The target was the small ribosomal subunit protein bS6 from Bacillota. Its binding site lay across the face of a β-sheet and along an edge strand, bordered by a helix and nearby loops.

Target sequence: MNKYETMFILKPELEEEAYDTLVERFKGILEGEGAEVTNVNRMGRRKLAYEVKKKFNEGYYVLFNYTGESRATDELERNFRISDDVIRYLFVKEEE

Starting 64-residue minibinder: GREELEEELKEASENFARLKNEESNSSGETRESLAQQALEALAPVIQAIFKLGKTSYRLTISAQ

Folding the sequences together gives this model.
């Protein structure tokens, strides 16, 4: 049983209903692998200001906190990779 | 170049880890404030992985 966070970024042009659907789908993927989702934070649309070359990376940012086995993270990552609506993602594992 | 970008990722990751550790050692409104700061600190981590051409990144942090 490990503590994880994932931040994933969705396309910024989707409708709010699509964000609701995607968030629930990904949450359900974790729960289907036996994970417990302890927090969902929908940060909303954000535009990153970046000094180098002034690139901006706008997206809809979502954070999950969850506990579970590594297979839950593996399955969620697999689903992120095949989703056209997920731009980037990051997983954080907390070791105690 | 790539070395500068990897250093950027390392620094952003270390800053995020520091904030998570401070959060875990805090309580009340201070902990909530640190949780928000840690959340905001993930954005530059993700931006750095994007600049390196990575689609994903797995970060491990230690609780203090």
């Amino acid at each position: 049983m490990n503590k994880y966070e994932t931040m994933f970024i969705l396309k910024p042009e989707l409708e709010e209903e699509a964000y609701d659907t995607l968030v629930e789908r990904f949450k359900g993927i974790l729960e289907g692998e036996g994970a417990e989702v302890t927090n969902v934070n929908r940060m909303g649309r954000r535009k990153l200001a970046y000094e180098v070359k002034k690139k901006f990376n706008e997206g809809y940012y979502v954070l999950f906190n969850y506990t579970g086995e590594s297979r839950a993270t593996d399955e969620l990552e697999r689903n992120f990779r095949i989703s056209d609506d997920v731009i980037r993602y990051l997983f954080v594992k907390e070791e105690e | 170049g790539r070395e500068e970008l990897e250093e950027e990722l390392k620094e952003a990751s270390e800053n995020f880890a520091r904030l998570k550790n401070e959060e875990s050692n805090s309580s009340g409104e201070t902990r909530e404030s640190l949780a928000q700061q840690a959340l905001e600190a993930l954005a530059p981590v993700i931006q750095a992985i994007f600049k390196l051409g990575k689609t994903s990144y797995r970060l491990t942090i230690s609780a203090q």

The binder's second helix rested on target M7, I9, M43, L48, L63 and L90, while its C-terminal strand paired with the target backbone at F91, K93 and E95. All structures and binding effects described here were computational predictions, not measurements. Each mutant carried one swap in the binder and was compared with the reference, the best design up to that point.

S56V replaced a strand serine that lay against target Y89. In silico, affinity declined relative to the reference. The mutant could not be placed reliably on the target, so the cause remained unclear.

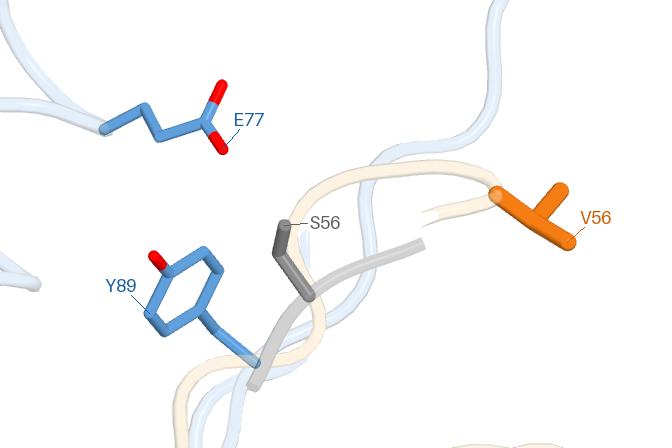
S56V, overlaid on the earlier design's pose near target E77 and Y89, with the old side chain gray, the new one orange and target residues blue. These views use one predicted model apiece and draw its polar contacts as dashes; the text counts only contacts that most of the models share.

E40R reversed the charge of a second-helix residue that had no steady target contact. The binder's predicted grip stayed much as it was. Its pose was uncertain, leaving any role for the arginine unresolved.

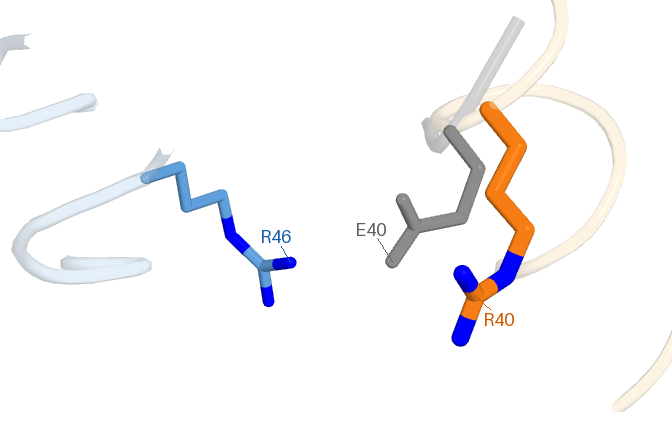
E40R beside target R46.

Q47I put a branched hydrophobic side chain in place of a second-helix glutamine that touched target L48. Calculations indicated that the swap was roughly neutral toward complex formation. They gave no dependable geometry from which to read new contacts.

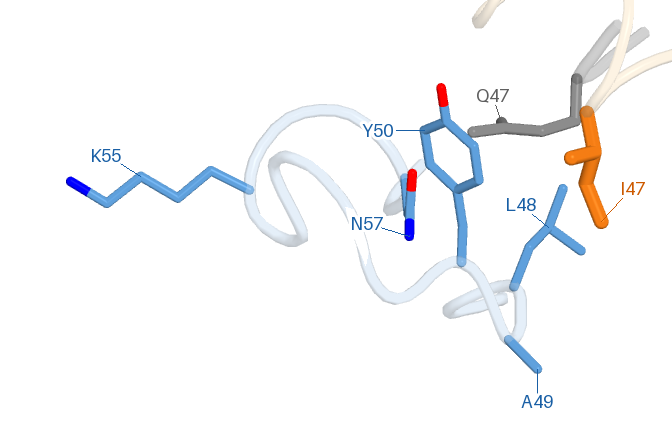
Q47I with target L48, A49, Y50, K55 and N57.

T55R changed a threonine, in the loop before the binder's strand, that only grazed target R88 and Y89. After this swap the binder was predicted to bind tighter, and it became the reference. R55 hydrogen-bonded to the target backbone at F80, R81, S83 and V86, leaned on R81, R88 and Y89, and formed a main-chain hydrogen bond with Y89. Binder F50 also gained contact with target I9 and Y50. Arginine probably helped by reaching exposed carbonyls at the end of the target helix, which suit a positively charged hydrogen-bond donor.

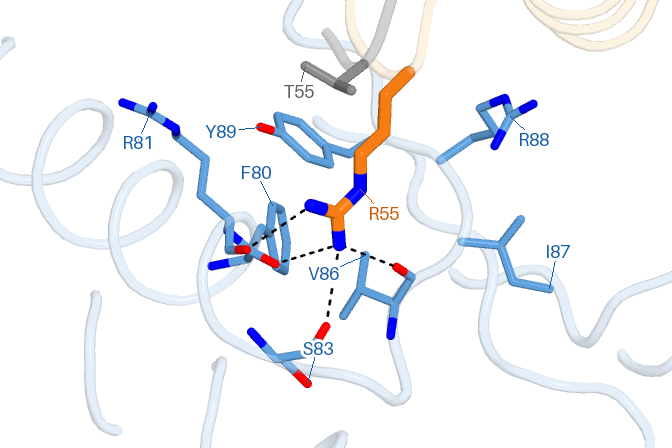
T55R with target F80, R81, S83 and V86 through Y89.

A63L enlarged a residue near the binder's C-terminus whose backbone paired with target E95. Modelled binding improved greatly, and the swap was carried forward. L63 kept the pairing and added packing against target E94, plausibly covering the aliphatic part of that glutamate and steadying the end of the strand.

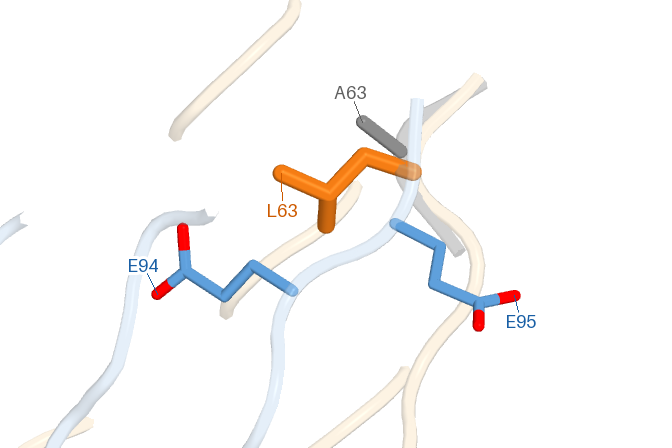
A63L beside target E94 and E95.

R58I removed a strand arginine that formed salt bridges with target D74 and E77 and rested on F91. This mutant was expected to bind far less avidly than the reference. I58 merely brushed target E77 and F91. Although isoleucine generally suits strands, it could not pair with the acidic patch, which likely explained the loss.

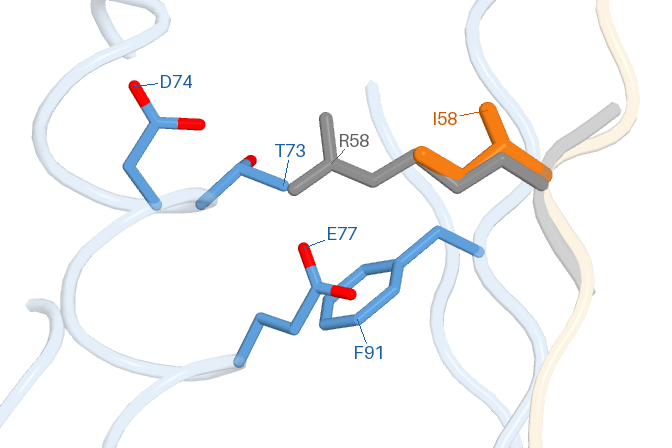
R58I with target T73, D74, E77 and F91.

R55Y exchanged the loop arginine that bonded to the backbone of target F80, R81, S83 and V86. Computed affinity fell below that of the reference. Y55 made only glancing contact with target I87, R88 and Y89, and binder Y57 lost its backbone bond to Y89. A rigid ring with one hydroxyl apparently could not stand in for arginine's spread of donors.

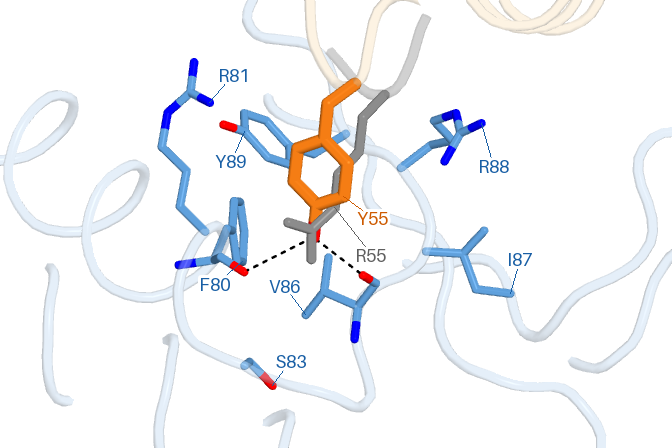
R55Y with target F80, R81, S83 and V86 through Y89.

K20E reversed the charge of a first-helix lysine that bridged to target E5 and E94. The binder's modelled grip loosened sharply. No trustworthy pose emerged, but lost salt bridges and repulsion between glutamates offered a reasonable explanation.

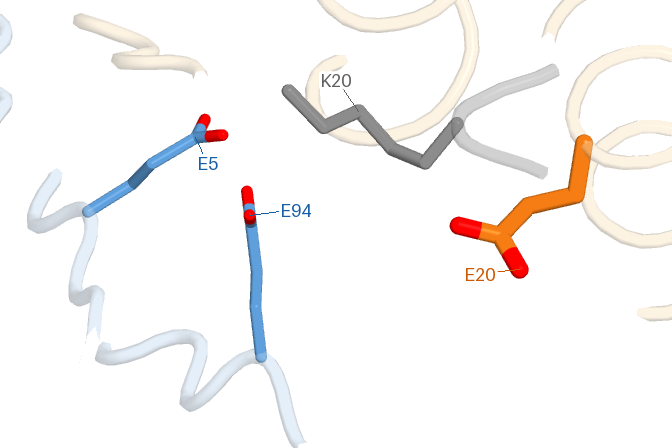
K20E, overlaid on the earlier design's pose near target E5 and E94.

F16Y added a hydroxyl to a first-helix ring that sat against target V92. By calculation, the swap neither favored nor disfavored the complex appreciably. Y16 retained that contact and hydrogen-bonded to target E5, while binder Q47 gained contact with target Y50. The new bond may only have repaid the cost of taking polar groups out of water.

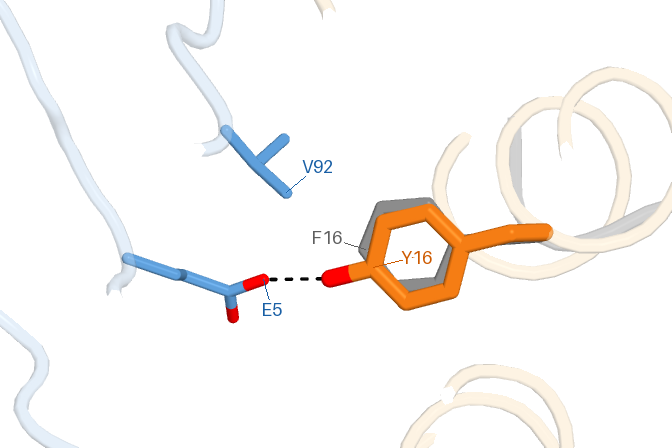
F16Y with target E5 and V92.

R55H substituted histidine for the arginine that engaged the end of the target helix and lay along R88 and Y89. Afterwards the binder was predicted to bind more loosely. H55 kept only the main-chain bond to target Y89, and binder K51 lost contact with target Y50. Like threonine and tyrosine, histidine seemed to lack the combination of reach and donors that this site rewarded.

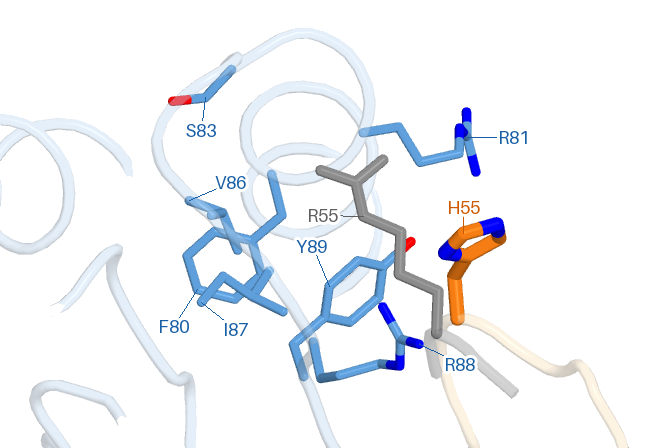
R55H with target F80, R81, S83 and V86 through Y89.

F50G removed a second-helix ring that contacted target L48, Y50 and R88. Predicted binding improved by a wide margin, making this mutant the reference. G50 scarcely reached target R88, and binder R55 lost its packing there. However, binder I46 gained contact with target R88 and Y89, and binder E40 formed a salt bridge with target R46. The bulky ring may have kept the helix from seating closely, a cost that outweighed glycine's usual penalty in helices.

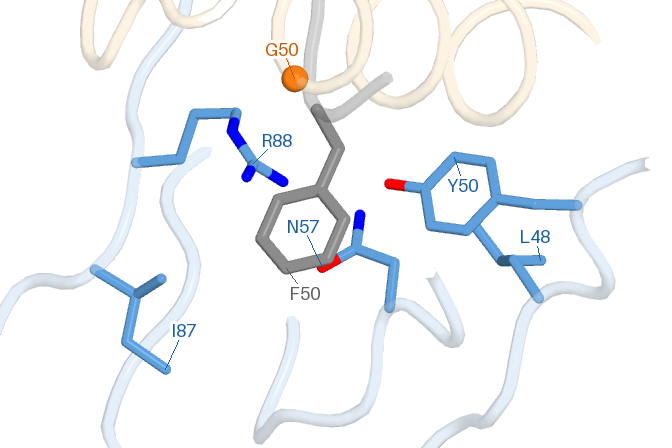
F50G with target L48, Y50, N57, I87 and R88.

I46L reshaped a second-helix side chain nestled among target M7, I9, R88, Y89 and L90. The mutant was expected to bind about as well as the reference. L46 preserved those contacts and added target Y61, while binder Y57 lost contact with target L90. The patch appeared to accept either aliphatic shape.

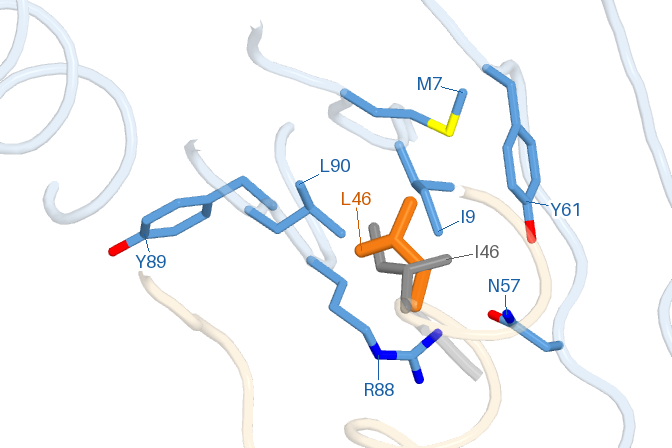
I46L with target M7, I9, N57, Y61 and R88 through L90.

S62H enlarged a strand serine that made little contact with target E95. In silico, affinity was on par with the reference. H62 lay against E95 and hydrogen-bonded to it, but competition from water may have left that bond worth little.

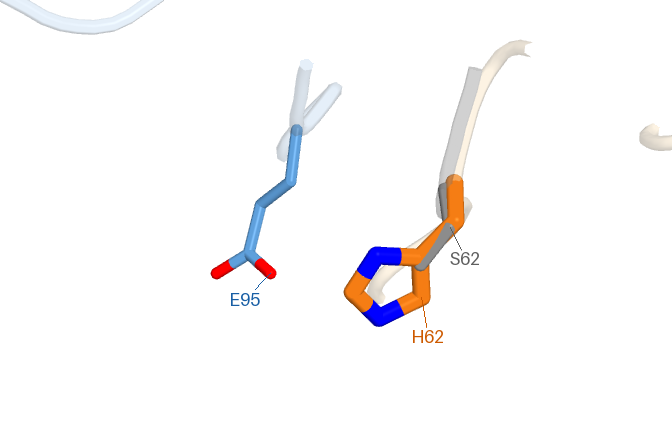
S62H beside target E95.

K54M removed the charge from a loop residue that made a backbone hydrogen bond with target R88. The computed grip was essentially unchanged. M54 only skimmed R88, suggesting that neither the charge nor that bond was critical.

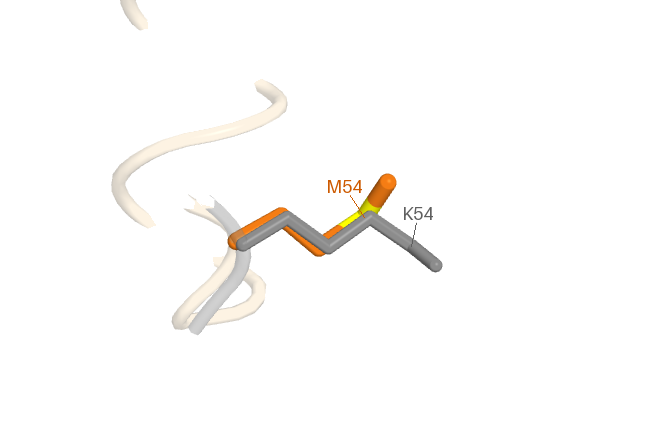
K54M, with no target residue close enough to be drawn.

Y57F took the hydroxyl from a strand residue that paired with target Y89 and F91 and touched L90. Calculations showed little effect on complex formation. F57 lost the L90 contact but kept the backbone pairing, which was probably the position's main contribution.

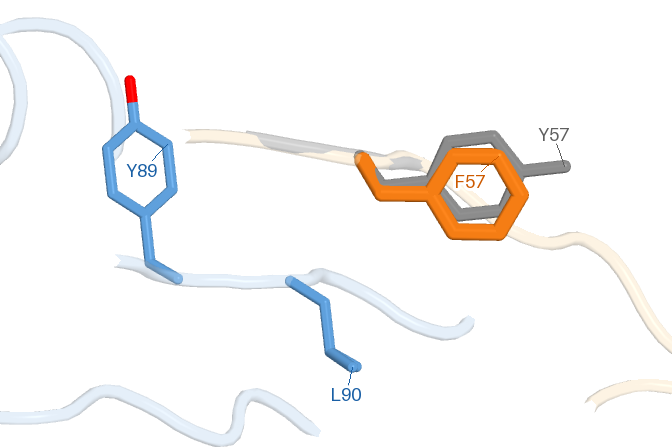
Y57F with target Y89 and L90.

L39A shortened a second-helix leucine that rested on target M43 and L63. After the swap the binder was predicted to bind tighter, and it became the reference. A39 lay at the edge of contact with target M7, N41, M43 and L63. Binder L42 now reached target V92, binder A43 met target Y61, and binder I46 gained a backbone hydrogen bond with target R88, although binder Y57 lost contact with target L90. As with F50G, reduced bulk may have let the helix settle better onto the sheet.

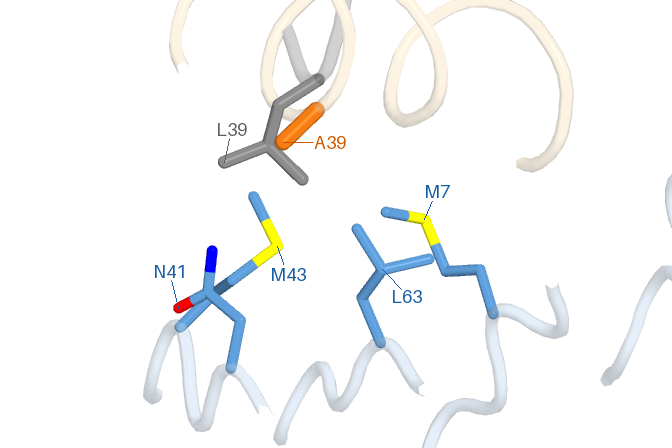
L39A with target M7, N41, M43 and L63.

The best design overall combined L39A, F50G, T55R and A63L, and its predicted binding ranked far above that of the starting design.

Final sequence: GREELEEELKEASENFARLKNEESNSSGETRESLAQQAAEALAPVIQAIGKLGKRSYRLTISLQ

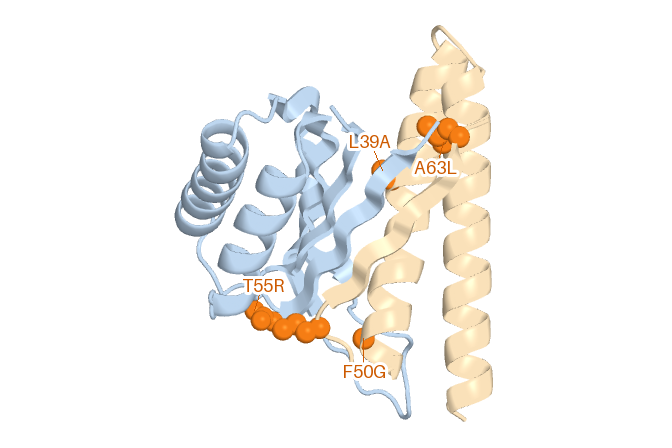
The final complex, with the target pale blue, the binder pale orange and side chains that differ from the start shown as orange spheres.

Against this target, the predictions favored a binder strand paired through positions 57, 59, 61 and 63 with the target edge from Y89 to E95, with leucine preferred to alanine at 63. They also favored well-placed basic residues: binder K20 against target E5 and E94, binder R58 against target D74 and E77, and binder R55 against the backbone at the end of the target helix. On the sheet face, binder F16, L42, V45 and I46 supplied hydrophobic packing, with tyrosine tolerated at 16 and leucine at 46, while small residues did better at 39 and 50. Extra side-chain hydrogen bonds from binder positions 16 and 62 brought no clear predicted gain. The predictions argued against bulk at 39 and 50, valine at 56, an acidic residue at 20, and giving up the arginine at either 55 or 58.